User: My target is a CPCC family cysteine-rich protein from Micromonospora, possibly just one domain of it.

Target sequence: MADRASRYVRRGPEGGPYACPCCQCLTLDERGMHGICLVCFWQDDGTDDLSADELSGPNGLTLAEARENFERFGACAGLRPDWPEQFEEVRSRLADGMPVDAAIALMRERGLGWLESKKLLWHLVVPDVRAVRLLIEGSATWADRRSRAGRRGRQGA

Starting minibinder, 66 residues: SKKEKKRLKRMLLQFLKELFPAKNKEEQKKVLQKTKDEFGDKYPDVDYNNPREVIDLIDELLDELD

In silico complex, binder last:
């Protein structure tokens, strides 16, 4: 009888952080415990290379599909219907020399929210969650959010 | 505590993921209401009937947890 354990990573040893099987970023505290990667949003149900072509119930797609999606647009699945097109537009404009602050303004003009904008900046500008947060918080584009949410967080401390 | 922050982070990520693929308006309403129950007093300016604003709030809270 085939050993199902060979197709999936079960529970890993204590330690971490462990690489997300979709994006390879060290975002998971444990493997196979349904943790969600903060970079690509893959939910780790224990799927890995040998089961990559099987539908993952929590994610609604296969790991192979999610890996391809991450390479294309920085997440395991689209964050909205027009995500791949919006991602590619911003990628192209940055490659053509658009300044980062102008790209942030473009993202908001296109209807991308805070989350989508941070994911684009992470994938296209700097793969560092804190650096991305500083970029978008310091932008003129998001000054209205900075005055509401950031002020509460800082003053509450 | 580190343990409490990890539990909160896990809860927030679960809420966020459930809002992304939500095809069922009833399930989406449940997650929006859970978020309002948890954070509505501290963040009263958020429109908890608007999934986009709730998603953005959760994302901001995740940033604060590091």
């Amino acid at each position: 009888m085939a050993d199902r354990a060979s197709r999936y990573v079960r529970r890993g040893p204590e330690g971490g952080p462990y690489a997300c099987p979709c994006c390879q970023c060290l975002t998971l505290d444990e493997r196979g415990m349904h943790g969600i990667c903060l970079v690509c949003f893959w939910q780790d149900d224990g799927t890995d290379d040998l089961s990559a072509d099987e539908l993952s119930g929590p994610n609604g797609l296969t790991l192979a599909e999610a890996r391809e999606n991450f390479e294309r647009f920085g997440a395991c699945a689209g964050l909205r219907p027009d995500w791949p097109e919006q991602f590619e537009e911003v990628r192209s404009r940055l490659a053509d020399g658009m300044p980062v602050d102008a790209a942030i303004a473009l993202m908001r003009e296109r209807g991308l929210g805070w989350l989508e904008s941070k994911k684009l900046l992470w994938h296209l500008v700097v793969p560092d969650v804190r650096a991305v947060r500083l970029l978008i918080e310091g932008s003129a584009t998001w000054a209205d959010r900075r005055s509401r949410a950031g002020r509460r967080g800082r003053q509450g401390a | 505590s580190k343990k409490e922050k990890k539990r909160l982070k896990r809860m927030l990520l679960q809420f966020l993921k459930e809002l992304f693929p939500a095809k069922n308006k009833e399930e989406q309403k449940k997650v929006l209401q859970k978020t309002k129950d948890e954070f509505g007093d501290k963040y009263p300016d958020v429109d908890y009937n608007n999934p986009r604003e709730v998603i953005d709030l959760i994302d901001e809270l995740l940033d604060e947890l590091d």

How does this design sit on the target?

Model: All structures and binding effects here are computed, and only experiments could confirm them. Binder helix 1 lays L13, L16, K17 and F20 across a hydrophobic patch formed by target I36, L38, F41, L79 and L115. On helix 3, binder D56 and E60 form salt bridges with target R145, while D59 and D63 pair with target K118.

User: Is K17R worth synthesizing if my goal is tighter binding?

Model: Probably not; predicted binding looks unchanged, so the starting design stays. Like lysine, arginine rests against target I36 and Q43 and hydrogen-bonds to N59 and the F41 backbone. It adds hydrogen bonds to target Q43 and the P58 backbone, with no evident benefit.

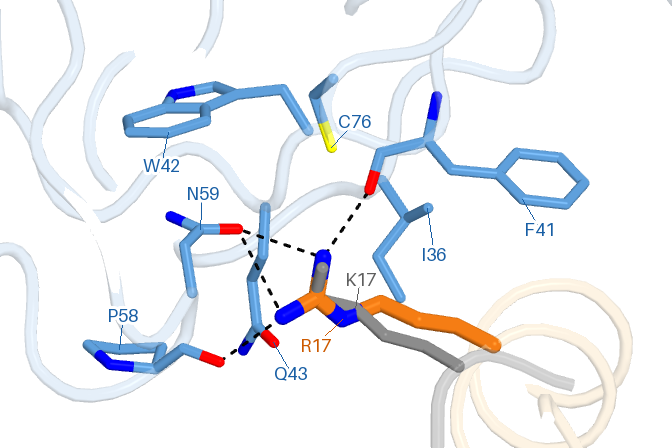
K17R beside target F41, Q43, P58 and N59, with the old side chain gray, the new one orange and target residues blue. Here and below, any dashes link polar atoms that lie close in one sampled model; the text follows the consensus of the predictions, so the two can differ.

User: Suppose Y43N/D56V/D66E were introduced. What would happen to binding?

Model: It is predicted to weaken, and the variant has no reliable modelled pose. Valine cannot keep D56's salt bridge to target R145, and asparagine replaces a loop tyrosine that leaned on target R152. Binder D66 only grazed target R133. The losses are plausible causes, but none is isolated.

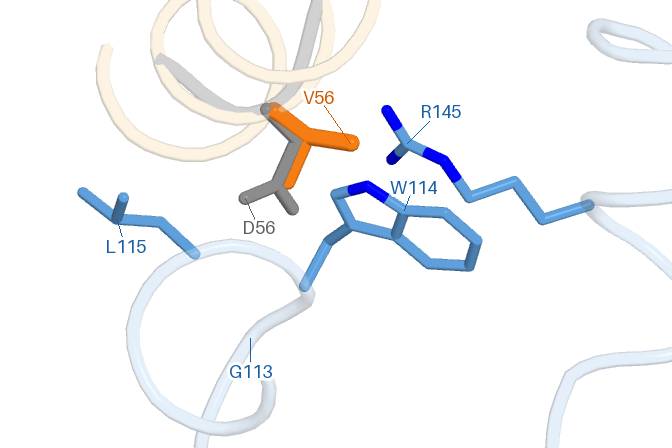
D56V laid onto the earlier pose, near target W114, L115 and R145.

User: If K9M/D56M/L57W were adopted, would it be worth keeping?

Model: No, predicted binding declines sharply, and the pose is uncertain. Binder K9 hardly reached target L38, and L57 had no stable contact. The charge facing target R145 is again removed, though the bulky tryptophan could also contribute.

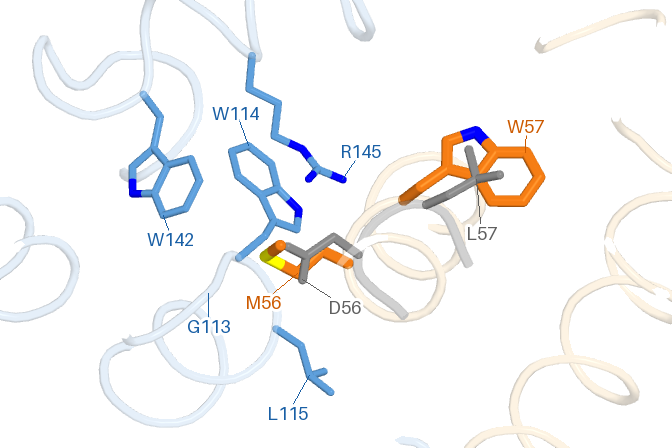
D56M and L57W laid onto the earlier pose, near target W114, W142 and R145.

User: Is L13F a stronger binder than the best design so far, or a weaker one?

Model: A weaker one, by prediction, with no dependable pose. Binder L13 nestles against target I36 and L38. Phenylalanine is also hydrophobic, so its larger, flat ring probably suits that spot less well.

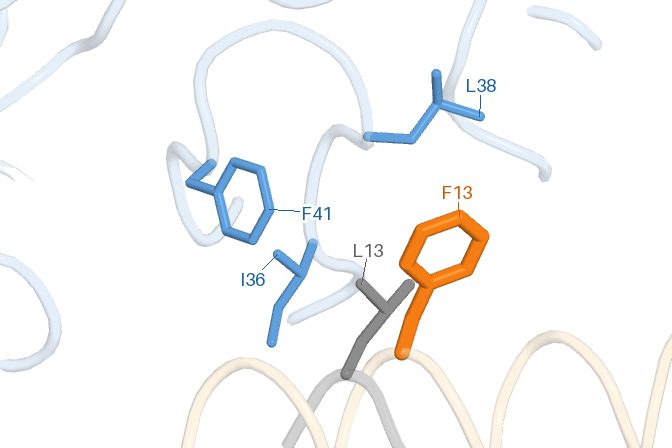
L13F beside target I36, L38 and F41.

User: Would P21F/D45E/R52Q be worth making for tighter binding?

Model: Yes, the predicted gain is large, and this becomes the best design so far. Binder P21 had no lasting contact, whereas F21 packs against target F41, A77 and L79, extending helix 1's hydrophobic face. R52Q gives up a salt bridge to target E116 but removes a positive charge near target R80. Position 45 stays peripheral, and binder Y43 loses its packing on target R152. The new ring and the relieved repulsion may both help; their shares are unknown.

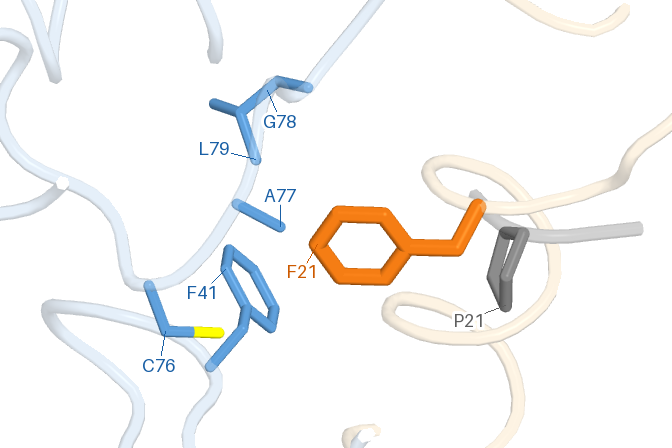
P21F beside target F41, A77 and L79.

User: Building on that, what would L13V/L16I/F21R do?

Model: Modelled binding weakens greatly, and no trustworthy pose emerges. Binder L13 covered target I36 and L38, L16 covered F41 and L115, and F21 covered F41, A77 and L79. Shrinking one, reshaping another and charging the third likely disrupts the whole hydrophobic face.

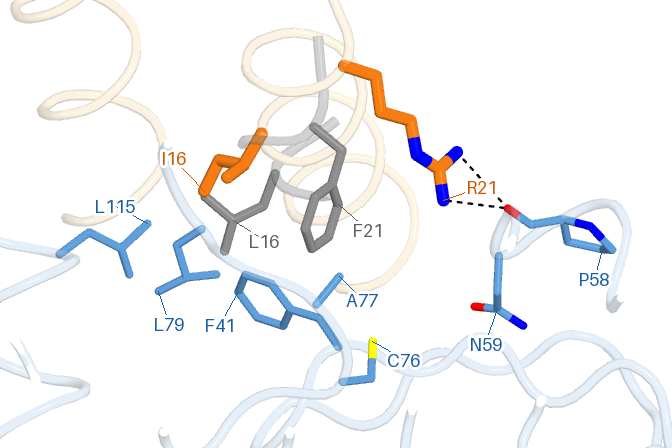
F21R and L16I near target F41, A77, L79 and L115.

User: If I adopt R10K/Q14M/D56E, is it worth keeping?

Model: Not especially; predicted binding barely changes, so it is not carried forward. Binder K10 keeps the hydrogen bond to the target M33 backbone but loses the salt bridge to E30. M14 lies against target I36 as glutamine did. E56 preserves the bridge to target R145 and reaches W114, while binder D59 slips off target L115. Gains and losses may cancel.

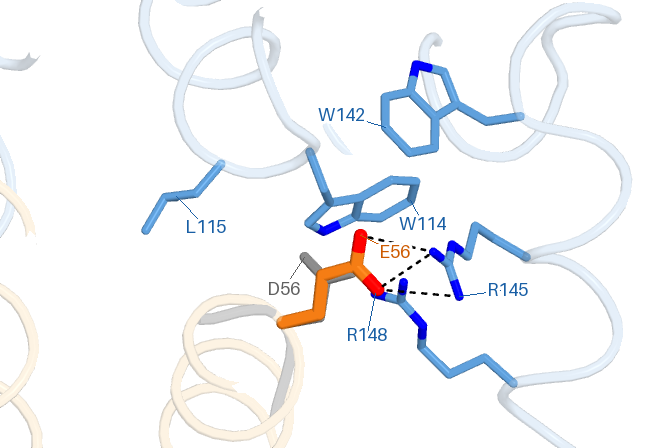
D56E beside target W114 and R145.

User: Which better describes K6H/F21W/L61Q, stronger or weaker?

Model: Weaker, in the prediction. Binder H6 gains a hydrogen bond to target D29, which lysine only brushed. W21 keeps target F41 and A77 but trades L79 for C76. Position 61 has no steady contact either way. Tryptophan may fit less well, or losing L61 may unsettle the binder's fold.

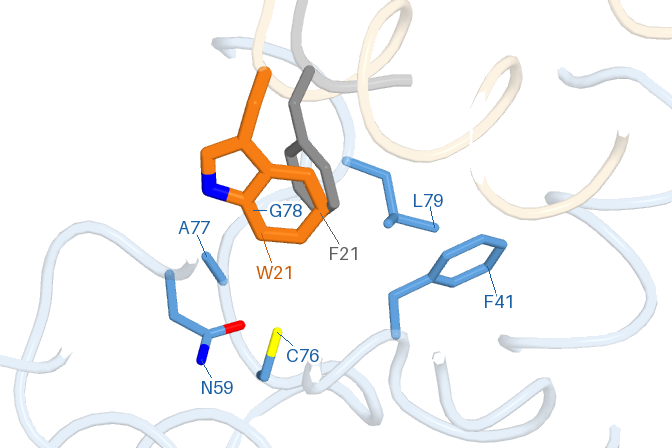
F21W beside target F41, C76, A77 and L79.

User: Is K42E worth synthesizing to tighten binding?

Model: Probably not; computed binding is about the same, and the lysine stays. Neither side chain at this helix 2 position engages the target consistently, which likely explains why reversing the charge matters so little.

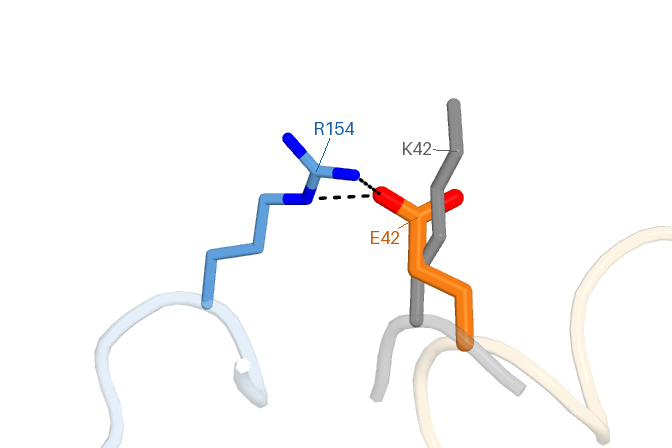
K42E shown with target R154.

User: Suppose R10V/D59L/D63E were introduced. What then?

Model: Binding is expected to weaken severely, with the pose left unresolved. Valine cannot replace binder R10's salt bridge to target E30, nor can leucine replace D59's to target K118. D63E keeps its charge but lengthens another partner of that lysine. Disturbing charge pairs on both helices is the likely cost.

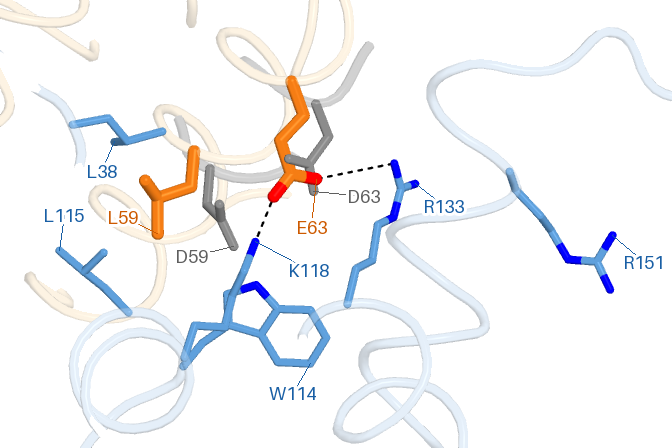
D59L and D63E near target L115, K118 and R133.

User: Would L57R be worth keeping for binding purposes?

Model: Not especially; modelled binding hardly moves, so it is set aside. The leucine made no regular target contact. Arginine sits near the like charge of target R152, and binder D59 loses its packing on target L115, yet both changes appear tolerated.

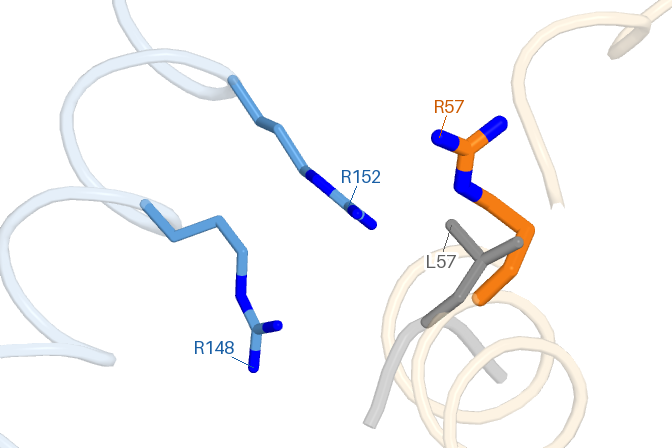
L57R near target R148 and R152.

User: Does L61P make a stronger or a weaker binder?

Model: A weaker one is predicted. Neither residue holds a target contact, but binder E60 loses its salt bridge to target R145, and D59 comes off target L115. Proline lacks the backbone NH that a helix needs, so it probably distorts helix 3 and displaces these neighbours.

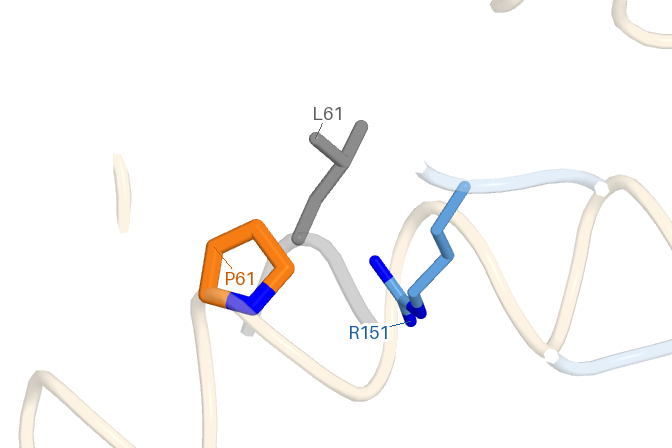
L61P shown with target R151.

User: Is Y43L/L61D/E64H worth synthesizing?

Model: No, it is predicted to bind far worse. Binder Y43 only skimmed target R152, and positions 61 and 64 have no steady contact before or after, so contacts do not explain the drop. Aspartate in place of L61 might destabilize the binder itself.

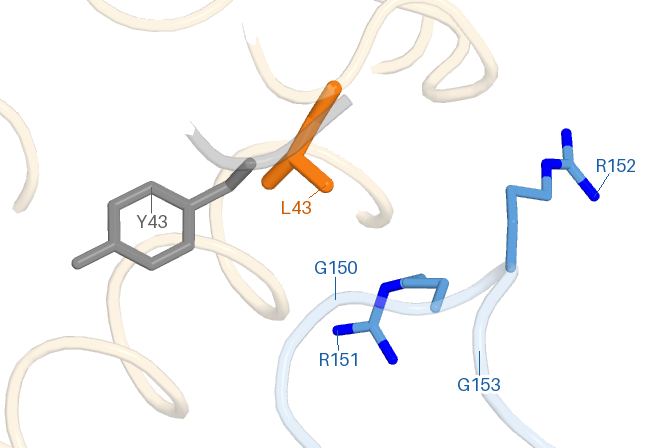
Y43L near target R151 and R152.

User: What would happen to binding with Q14N/F21R/D56N?

Model: It is expected to weaken greatly. Binder N14 still touches target I36, but R21 abandons target F41, A77 and L79 for a hydrogen bond to the N59 backbone. N56 reduces the salt bridge with target R145 to a hydrogen bond. Binder K17 also shifts its hydrogen bonds from target F41 and N59 to Q43 and P58. The new polar contacts seem poor compensation for lost packing and charge.

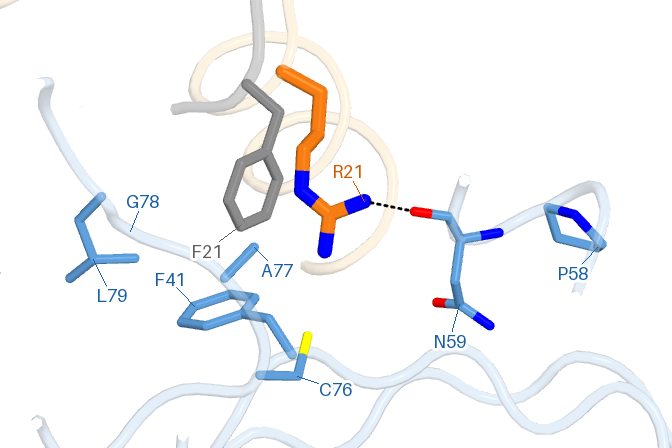
F21R near target F41, N59, A77 and L79.

User: If L16E/Y43W/D63L were adopted, should it stay?

Model: No, predicted binding falls steeply. Binder E16 puts a charge against hydrophobic target F41 and L115, L63 forfeits the salt bridge to target K118, and W43 finds no stable partner. The pose shifts, with binder K6 and K9 pairing with target E30 and D29 respectively. Those bridges apparently cannot offset the losses.

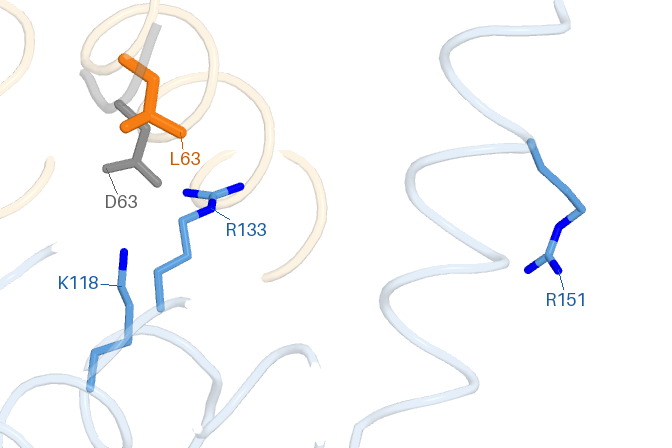
D63L near target K118 and R133.

User: Is F20I stronger or weaker than the best design so far?

Model: Stronger, according to the prediction, and it becomes the best design so far. Isoleucine keeps phenylalanine's packing on target F41, L79 and L115 but no longer presses against target E116. The smaller side chain may fit the patch better without crowding that charged residue.

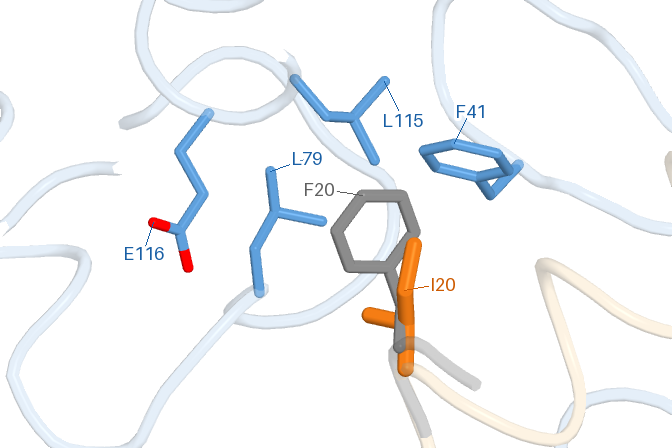
F20I beside target F41, L79, L115 and E116.

User: Would Y43L/E60V/E64F be worth making on top of that?

Model: No, it is predicted to bind worse. In the design carrying I20, binder E60 forms salt bridges with target R145 and R151, and E64 with target R154. V60 merely grazes target A149, F64 has no steady partner, and position 43 remains out of contact. These arginines appear to prefer acidic neighbours.

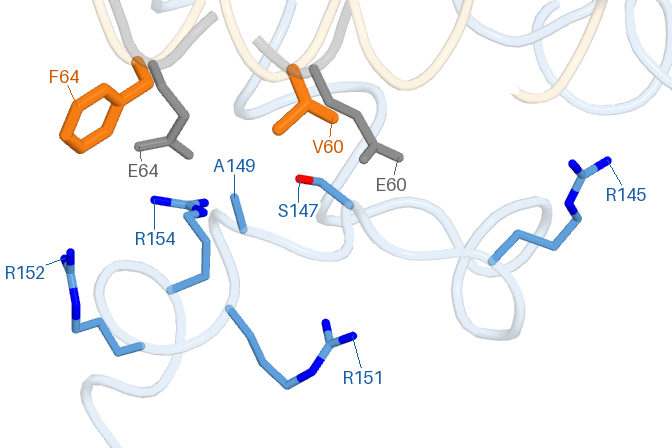
E60V and E64F near target R145, R151 and R154.

User: Suppose L13K/F21L/Y43T were introduced. How would binding respond?

Model: Computed binding weakens a great deal. Binder K13 still lies on target I36 and L38 but brings a charge to that nonpolar surface. L21 only brushes target G78, losing the ring's contacts with F41, A77 and L79, while T43 stays clear of the target. Either helix 1 substitution could account for the decline.

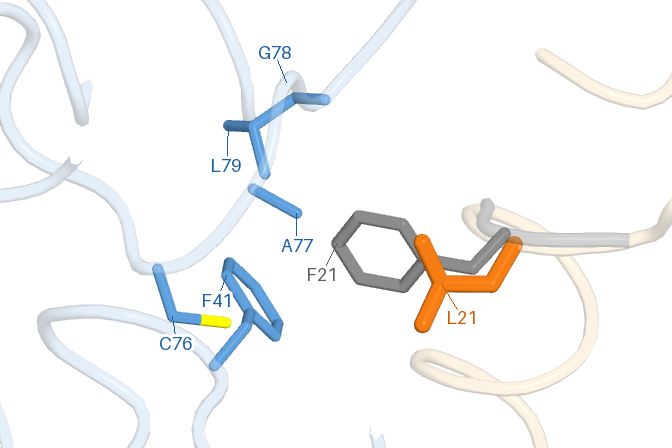
F21L near target F41, A77, G78 and L79.

User: Which design is best overall, and what does this target want?

Model: The best carries F20I/P21F/D45E/R52Q. It is predicted to bind far better than the starting design, with a confidently modelled interface.

Final sequence: SKKEKKRLKRMLLQFLKELIFAKNKEEQKKVLQKTKDEFGDKYPEVDYNNPQEVIDLIDELLDELD

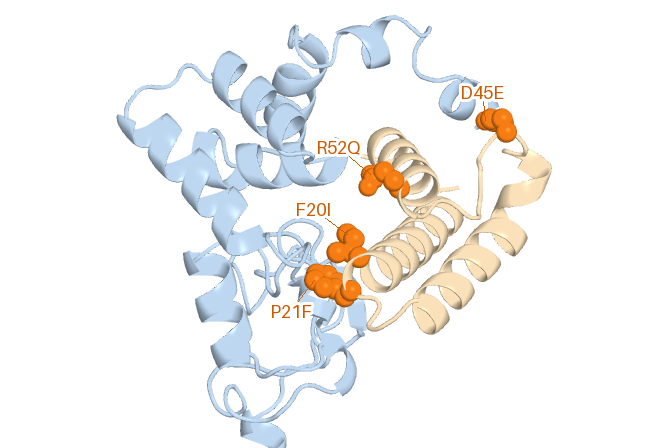
The final complex, with the target pale blue, the binder pale orange and the side chains that differ from the start as orange spheres.

The predictions favor a continuous hydrophobic face on binder helix 1: L13 on target I36 and L38, L16 and I20 on F41 and L115, and F21 on F41, A77 and L79. Shape matters, since isoleucine outperforms phenylalanine at 20 and leucine does so at 13. At the edge, binder K6 and R10 pair with target E30, and lysine or arginine at 17 supplies hydrogen bonds.

On helix 3, they favor acidic side chains beside I55, which rests on target L115. Binder D59 and D63 meet target K118, E60 meets R145 and R151, and E64 meets R154. An acid at 56 also looks worth retaining.

The predictions argue against charges on the hydrophobic face, replacing F21, removing those acids, or putting proline in helix 3. Apart from the proline, these warnings rest on rounds with several substitutions at once, so they are less certain for any single position.